# Mutating a minibinder against a CENP-V/GFA domain protein

The starting design is an 80-residue minibinder that rests two helices against a CENP-V/GFA domain-containing protein from Pseudomonadota. All structures and binding effects described here are computed predictions, not experimental measurements.

Target sequence: MSEAKSGGCLCGKVRYSVVADPAMAVNCHCKNCQRQSGSAFSTIIGVPDGSVSIEGEYKTYEDHGESGQEVLRDFCGNCGSPLFNRVAATPGLIWIKVGTLDDTADFTPAMHLWTKSKQHWLDLAGATAFETNPV

Starting design: GLSSDEQLRAAVPFAAKIIYYLIRYGEATDDKVRVALEAFGFTDDQIDALMDVFRRHYDELRSAERSPDDLARLMLRALQ

Predicted complex (target, then binder):
């Protein structure tokens, strides 16, 4: 049984809890993820959307991913923190930005996606990696 | 599509966990599962074979009688 985990935006106006095993953790190096996160990549975990309880109001930017599929990018309207992605390719899942979790001591991402746009100075040290999606 | 046994063995466990969650916790219509498999890059022939696996084991996956690891093994067998 999974223990509840919690997280939220920088300012605290949006908080969430999730009761799910976050076994689907990935680092995405696509340019859209770099821009949304303001970082070299975005670390995300996929969980069933019914497993997440959200308090507070967030805003959504409607986007399309590198593959052309719809991506909804949820963020705090007050502080700008990106929180969730909802992706048409994985209906029923919500992807949580790992940097918004309160405790990540047990977290280990399984693989890297979209390494074709990875920042050149990152060394993945032989980790499982795909140039785009997993196939 | 997946081009080698090495790519399949790396990708299938991850894909299995996502499909497991869609079936176990989400709305797992054939269309939704197929869209997810296409996003992973499986070929049409691979997807047809995998859909047969998901249909045959749907109740066991929905009830958690089979684990994501079991599903990964079934998927790899189907793709031989």
């Amino acid at each position: 049984m999974s223990e509840a985990k919690s997280g939220g935006c920088l300012c605290g106006k949006v908080r969430y809890s999730v009761v799910a095993d976050p076994a689907m953790a990935v680092n995405c190096h696509c340019k859209n993820c770099q821009r949304q996160s303001g970082s070299a990549f975005s670390t995300i975990i996929g969980v069933p959307d019914g497993s997440v309880s959200i308090e507070g109001e967030y805003k959504t930017y409607e986007d399309h991913g590198e593959s052309g599929q719809e991506v909804l990018r949820d963020f705090c309207g007050n502080c700008g923190s990106p929180l969730f992605n909802r992706v048409a390719a994985t209906p029923g899942l919500i992807w949580i930005k790992v940097g918004t979790l309160d405790d990540t001591a047990d977290f280990t991402p399984a693989m890297h996606l979209w390494t074709k746009s990875k920042q050149h100075w990152l060394d993945l040290a032989g980790a499982t990696a795909f140039e785009t999606n997993p196939v | 599509g997946l081009s080698s046994d090495e790519q399949l063995r790396a990708a299938v466990p991850f894909a299995a966990k996502i499909i497991y969650y869609l079936i176990r916790y989400g709305e797992a219509t054939d269309d939704k599962v197929r869209v997810a498999l296409e996003a992973f890059g499986f070929t049409d022939d691979q997807i047809d074979a995998l859909m047969d696996v998901f249909r045959r084991h749907y109740d066991e996956l929905r009830s958690a009688e089979r684990s994501p690891d079991d599903l990964a093994r079934l998927m790899l067998r189907a793709l031989q």

On binder helix 1, Phe14 and Ile18 cover a largely nonpolar patch around target Met24 and Trp95, while Tyr21 and Tyr25 reach target Pro48. On helix 2, Lys32 meets target Pro91, and the backbones of Ala39 and Phe40 hydrogen-bond to the target's C-terminal tail.

Each variant is compared with the working design, meaning the best one so far. Residues belong to the binder unless assigned to the target.

## Ala39Gln/Phe40Ile

The backbone of Ala39 hydrogen-bonds to target Asn133, while Phe40 lies against target Pro134 and shares a backbone hydrogen bond with target Val135. Replacing both gives a poorer predicted binder, with no reliable placement on the target. A longer side chain at 39 or a beta-branched one at 40 may fit badly beside the tail.

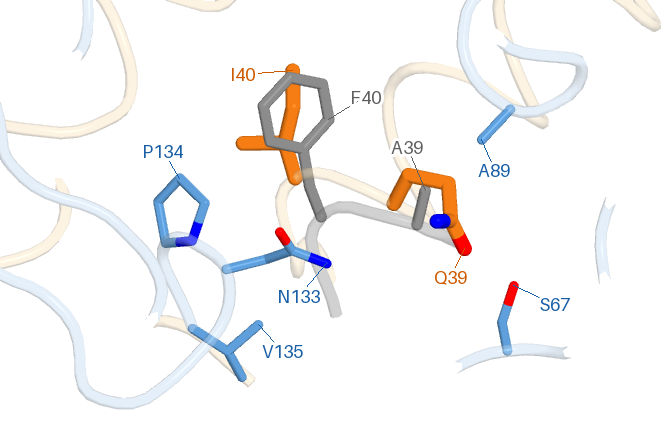
Ala39Gln/Phe40Ile near target Ala89, Asn133, Pro134 and Val135, with old side chains in gray, new ones in orange and target residues in blue. In every panel, a dashed line is a polar contact in that particular model; the description keeps to bonds found in a majority of the models.

## Lys17Arg/Ala39Gly

Lys17 rests on target Ala23 and Met24, and Ala39 adjoins target Asn133. Predicted binding is essentially unchanged, so the starting design stays. Arg17 keeps the lysine's contacts and adds a hydrogen bond to the backbone of target Ala23, while Gly39 loses the bond to target Asn133. The effects may cancel, or both may be small.

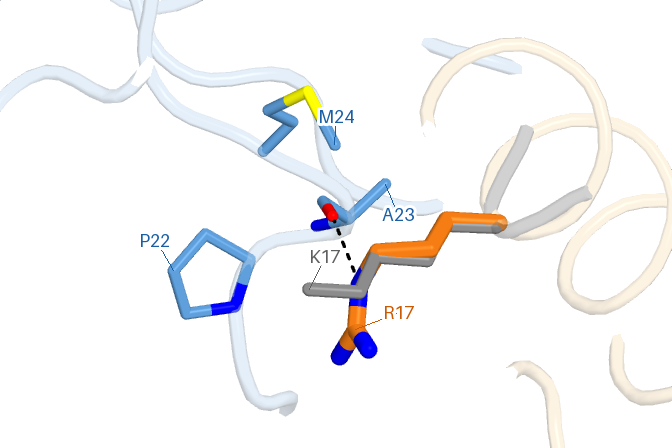
Lys17Arg beside target Pro22, Ala23 and Met24.

## Phe14His/Leu22Pro/Val35Leu/Phe40Glu

Phe14 nestles among target Met24, Val26, Trp95, Met111 and Pro134. Leu22 and Val35 graze the target's Ala88–Gly92 loop, and Phe40 meets its tail. This variant is a poorer predicted binder and cannot be placed with confidence. Polar replacements for two phenylalanines and a proline within a helix are all plausible causes.

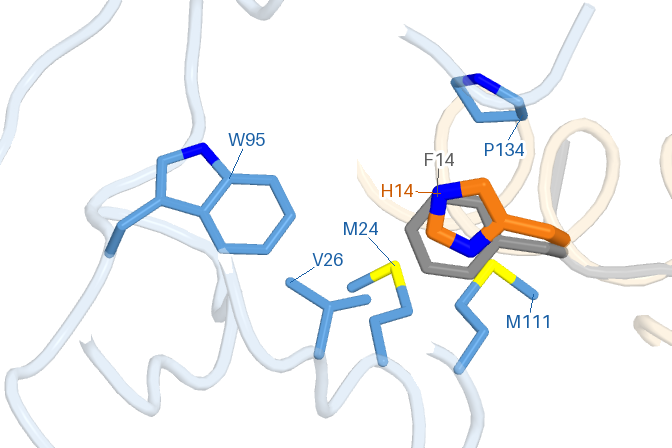
Phe14His, overlaid on the earlier pose, among target Met24, Val26, Trp95, Met111 and Pro134.

## Tyr21Arg/Ala39Tyr/Phe40Val/Gly41Val

Tyr21 contacts target Met24, Pro48 and Leu93 and hydrogen-bonds to the backbone of target Asp21. Residues 39 to 41 border the target's tail. The result is a poorer predicted binder whose position is uncertain. Arginine brings charge to mostly nonpolar neighbours, and the other mutations may distort the end of helix 2.

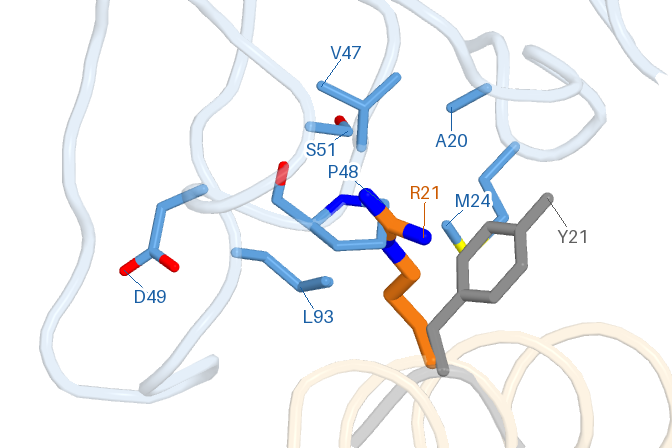
Tyr21Arg, overlaid on the earlier pose, near target Met24, Pro48 and Leu93.

## Tyr21Leu/Leu22Ile

Tyr21 spans the space between target Asp21 and Pro48, while Leu22 only brushes target Thr90, Pro91 and Gly92. Together the mutations make a better predicted binder, which becomes the working design. Leu21 gives up the hydrogen bond but sits against target Pro22, Pro48 and Leu93, and Ile22 remains a marginal contact. Leucine plausibly suits these nonpolar partners, although its effect is not isolated.

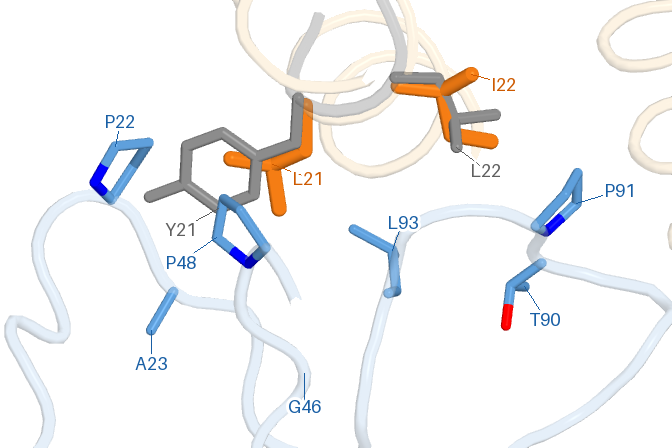
Tyr21Leu/Leu22Ile with target Pro22, Pro48, Thr90, Pro91 and Leu93.

## Leu21Lys/Val35Glu

Leu21 now lies among target Pro22, Pro48 and Leu93, and Val35 skims target Ala88 and Ala89. This pair yields a far poorer predicted binder, without a dependable bound arrangement. Both mutations put charge beside nonpolar surface, where there is probably little to repay the cost of shedding water.

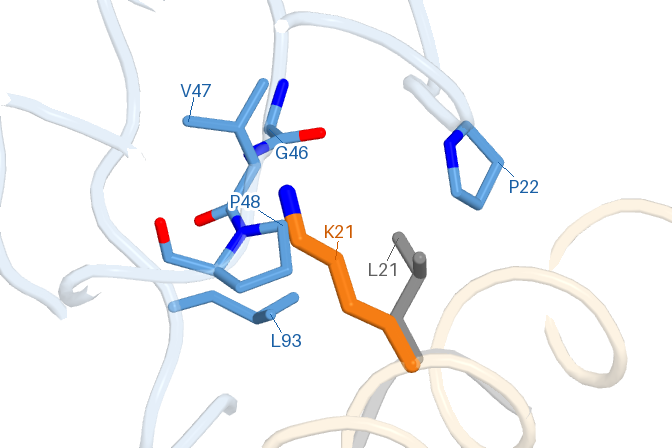
Leu21Lys, overlaid on the earlier pose, near target Pro22, Pro48 and Leu93.

## Phe14Ala/Gly41Trp

Phe14 contacts target Met24, Val26, Met111 and Pro134, whereas the loop residue Gly41 hardly reaches target Val135. The variant is a much poorer predicted binder, and no trustworthy pose emerges. Removing the ring probably leaves a gap in the hydrophobic centre of the interface, though tryptophan may also strain the loop.

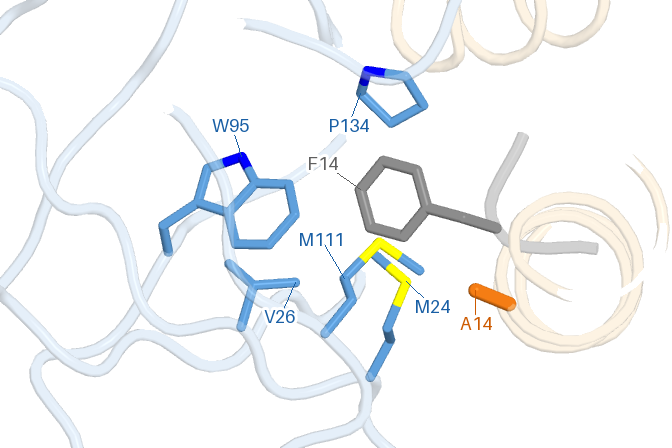
Phe14Ala among target Met24, Val26, Trp95, Met111 and Pro134.

## Ile18Met/Ile22Leu/Val35Thr/Ala36Ile

Ile18 touches target Met24, Thr90, Leu93 and Trp95. The other three residues make only glancing contact with the target's Ala88–Gly92 loop. A better predicted binder results, and all four mutations are carried forward.

Met18 retains target Thr90, Leu93 and Trp95. Leu22 now presses on target Gly92 and Leu93, Thr35 on target Ala89 and Pro91, and Ile36 on target Thr90. Elsewhere, Phe14 regains target Trp95, while hydrogen bonds to target Ala23 and Val135 disappear. Closer packing around the loop seems to outweigh the losses, but no single mutation can take the credit.

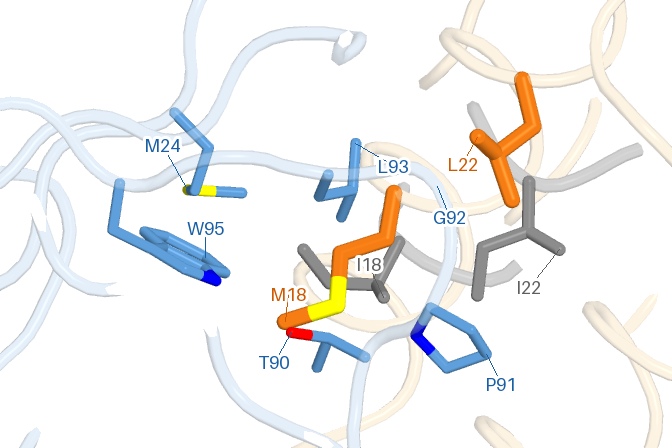
Ile18Met/Ile22Leu beside target Met24, Thr90 to Leu93, and Trp95.

## Ala11Leu/Lys32Gln

Ala11 sits against target Pro134, and Lys32 lies along target Pro91 and Gly92. With both changed, the design is a far poorer predicted binder and has no well-defined placement. Leucine may be too large for the space beside the tail, or the loss of lysine may loosen the hold on the loop.

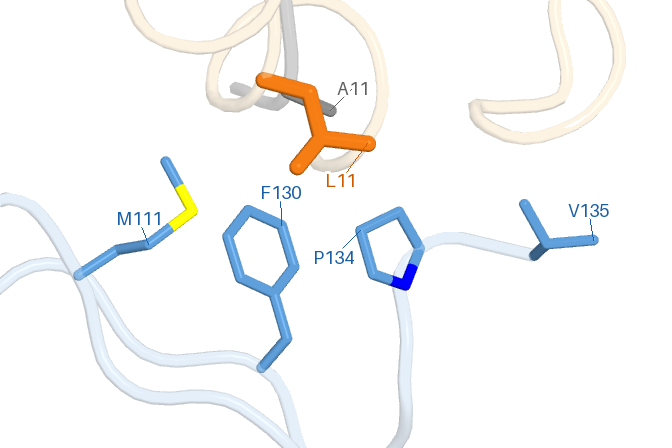
Ala11Leu near target Met111, Phe130, Pro134 and Val135.

## Tyr20Leu/Leu21Asn

Tyr20 and Leu21 both touch target Pro22, and Leu21 also meets target Pro48. The variant is a poorer predicted binder. Leu20 makes no lasting contact, Asn21 keeps only target Pro48, and Phe14 loses target Pro134. A smaller residue at 20 and a polar one at 21 probably cover the target's prolines less well.

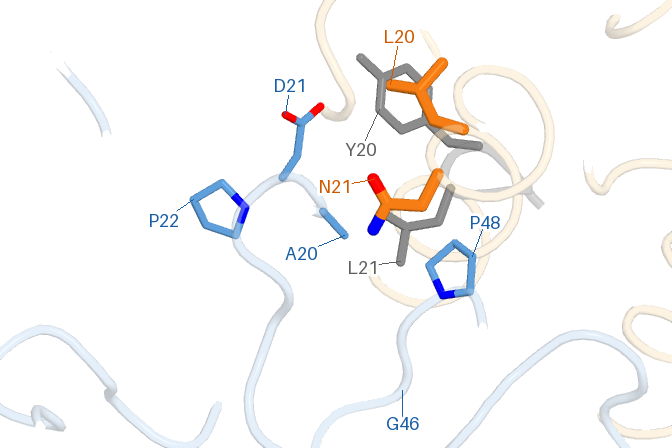
Tyr20Leu/Leu21Asn near target Asp21, Pro22 and Pro48.

## Phe14Ala/Leu22Pro

Phe14 occupies the patch around target Met24 and Trp95, and Leu22 contacts target Gly92 and Leu93. These mutations produce a much poorer predicted binder that cannot be positioned reliably. This agrees with the earlier Phe14Ala variant, although proline could do its own damage by interrupting the backbone hydrogen bonds of helix 1.

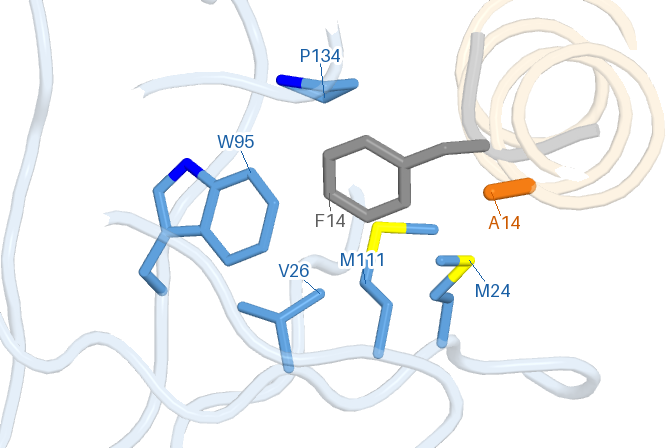
Phe14Ala with target Met24, Val26, Trp95, Met111 and Pro134.

## Ala11Glu/Phe14Lys

Ala11 and Phe14, about a helical turn apart, both touch target Pro134, with Phe14 extending across to target Trp95. The outcome is a far poorer predicted binder with an unresolved pose. Glutamate and lysine can pair along a helix, but they are unlikely to replace close nonpolar packing on this surface.

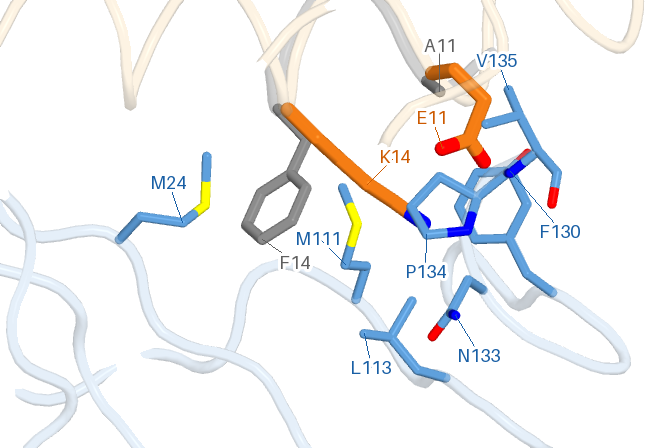
Ala11Glu/Phe14Lys, overlaid on the earlier pose, near target Met24, Met111, Phe130 and Pro134.

## Leu8Tyr/Glu27Asp

Leu8 contacts target Val135, and Glu27, in the loop between the helices, hydrogen-bonds to the backbone of target Gly50. The variant is neither a better nor a poorer predicted binder and is not kept. Tyr8 only grazes target Val135, and the shorter Asp27 has no consistent partner, which suggests that these peripheral contacts contribute little.

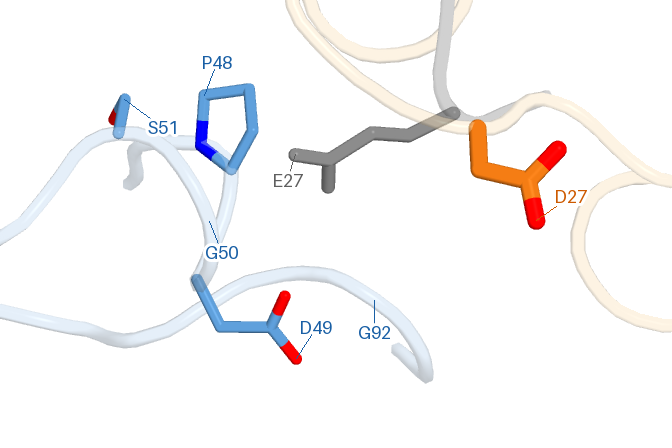
Glu27Asp near target Pro48, Asp49, Gly50 and Ser51.

## Glu27Leu/Ile36Tyr

Glu27 bonds to target Gly50, while Ile36 rests on target Thr90. Changing them gives a far poorer predicted binder. Leu27 finds target Pro48, and Tyr36 hydrogen-bonds to the backbone of target Thr90 and Pro91. However, the binder shifts, separating Leu8, Phe14 and Tyr20 from target Val135, Pro134 and Pro22, respectively. The bulky tyrosine may gain its local contacts at the expense of the overall fit.

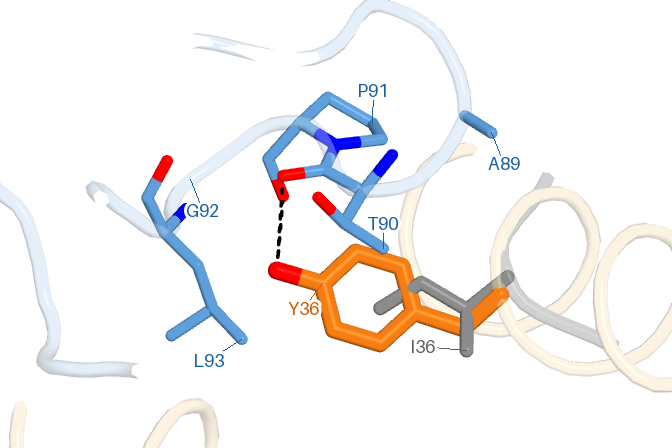
Ile36Tyr beside target Ala89 to Leu93.

## Lys17Trp/Glu27Asn

Lys17 lies against target Met24, and Glu27 reaches the backbone of target Gly50. This variant is a much poorer predicted binder and adopts a different pose. Trp17 contacts target Met111, Thr128, Phe130 and Pro134, while the backbone of Asn27 bonds to target Asp21. Since an earlier variant tolerates losing the Glu27 bond, tryptophan is the likelier cause, perhaps because it cannot fit where flexible lysine or arginine can.

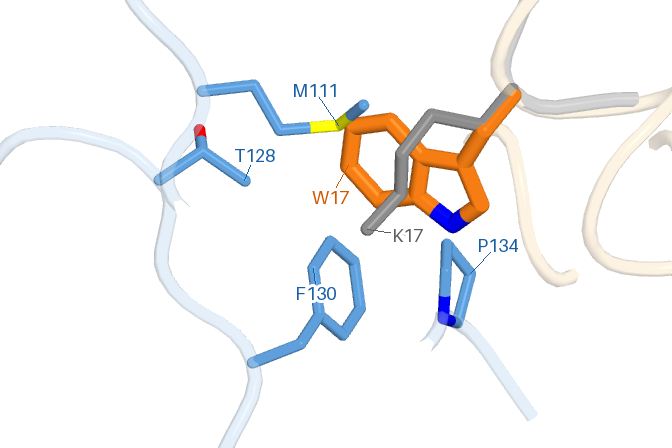
Lys17Trp, with the old binder overlaid on the new pose, near target Met111, Thr128, Phe130 and Pro134.

## Ala39Ser/Phe40Met

In the working design, Ala39 touches target Ala89, and Phe40 touches target Pro134 and Val135. The new pair makes a better predicted binder and is kept. Ser39 adds a hydrogen bond to the backbone of target Ala89. Met40 holds target Pro134 and restores the backbone bond to target Val135. A small hydroxyl-bearing residue and a flexible, unbranched hydrophobe may let helix 2 engage loop and tail together.

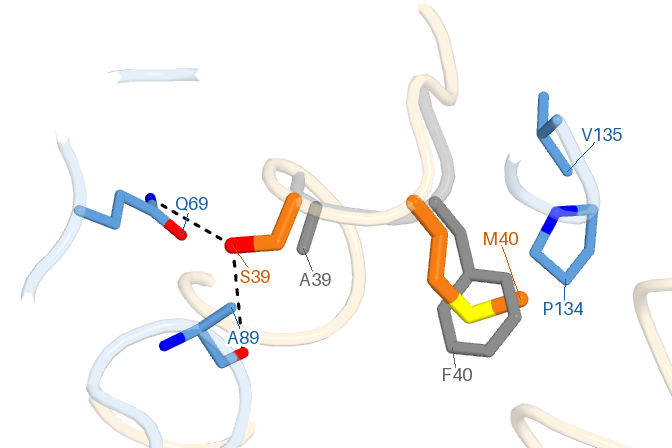
Ala39Ser/Phe40Met with target Gln69, Ala89, Pro134 and Val135.

## Leu21Tyr/Gly26Asn

Leu21 at this stage contacts target Pro48, and the loop residue Gly26 has no regular target partner. The variant is a better predicted binder and becomes the working design. Tyr21 hydrogen-bonds to target Asp21 and lies against target Met24 and Pro48, while Lys17 gains a salt bridge to the same aspartate.

Tyrosine's earlier removal also accompanies a predicted gain, so its value may depend on the surrounding residues, which have since changed. Asn26 stays clear of the target, and the contacts do not explain any contribution it makes.

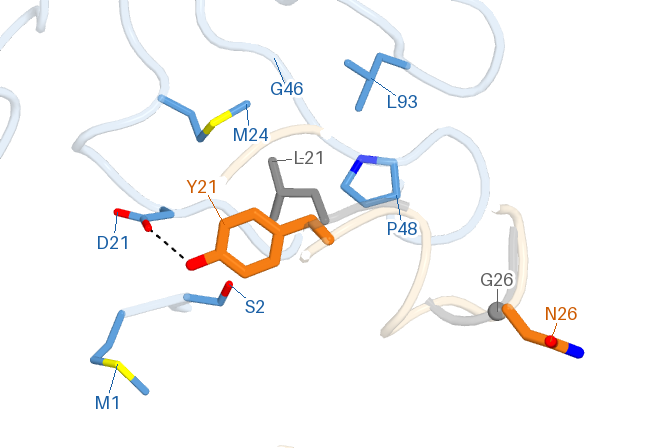
Leu21Tyr/Gly26Asn with target Asp21, Met24, Pro48 and Leu93.

## The final design

This last working design is the best overall and a far better predicted binder than the start. It carries Ile18Met/Gly26Asn/Val35Thr/Ala36Ile/Ala39Ser/Phe40Met, with Tyr21 and Leu22 back to their original identities.

Final sequence: GLSSDEQLRAAVPFAAKMIYYLIRYNEATDDKVRTILESMGFTDDQIDALMDVFRRHYDELRSAERSPDDLARLMLRALQ

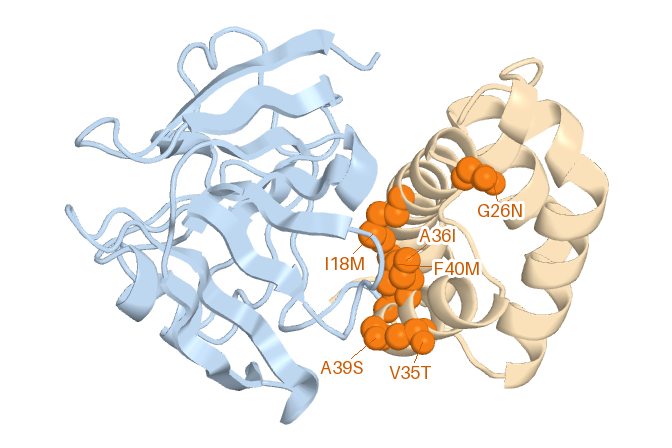
The final complex, with the target in pale blue, the binder in pale orange and side chains that differ from the start as orange spheres.

## What this target wants from a binder

The predictions favor a hydrophobic face on helix 1, with Phe14 and a nonpolar residue such as Met18 covering target Met24 and Trp95. Every variant that replaces Phe14 fares worse, though always alongside other mutations. Position 21 suits leucine or tyrosine against target Pro48, and tyrosine can join Lys17 in engaging target Asp21.

Around the target's Ala89–Leu93 stretch, the favored set is moderate in size: Leu22, Thr35 and Ile36, with Lys32 retained. A small Ser39 and a flexible Met40 link that region to the target's tail through hydrogen bonds to its backbone, and position 11 appears best left small.

The predictions argue against charge at 11, 14 or 21, proline in helix 1, and large aromatics at 17 or 36. Because the mutations come in groups, these preferences are inferences. Overall, they favor new contacts that preserve the way the binder sits on the central hydrophobic patch.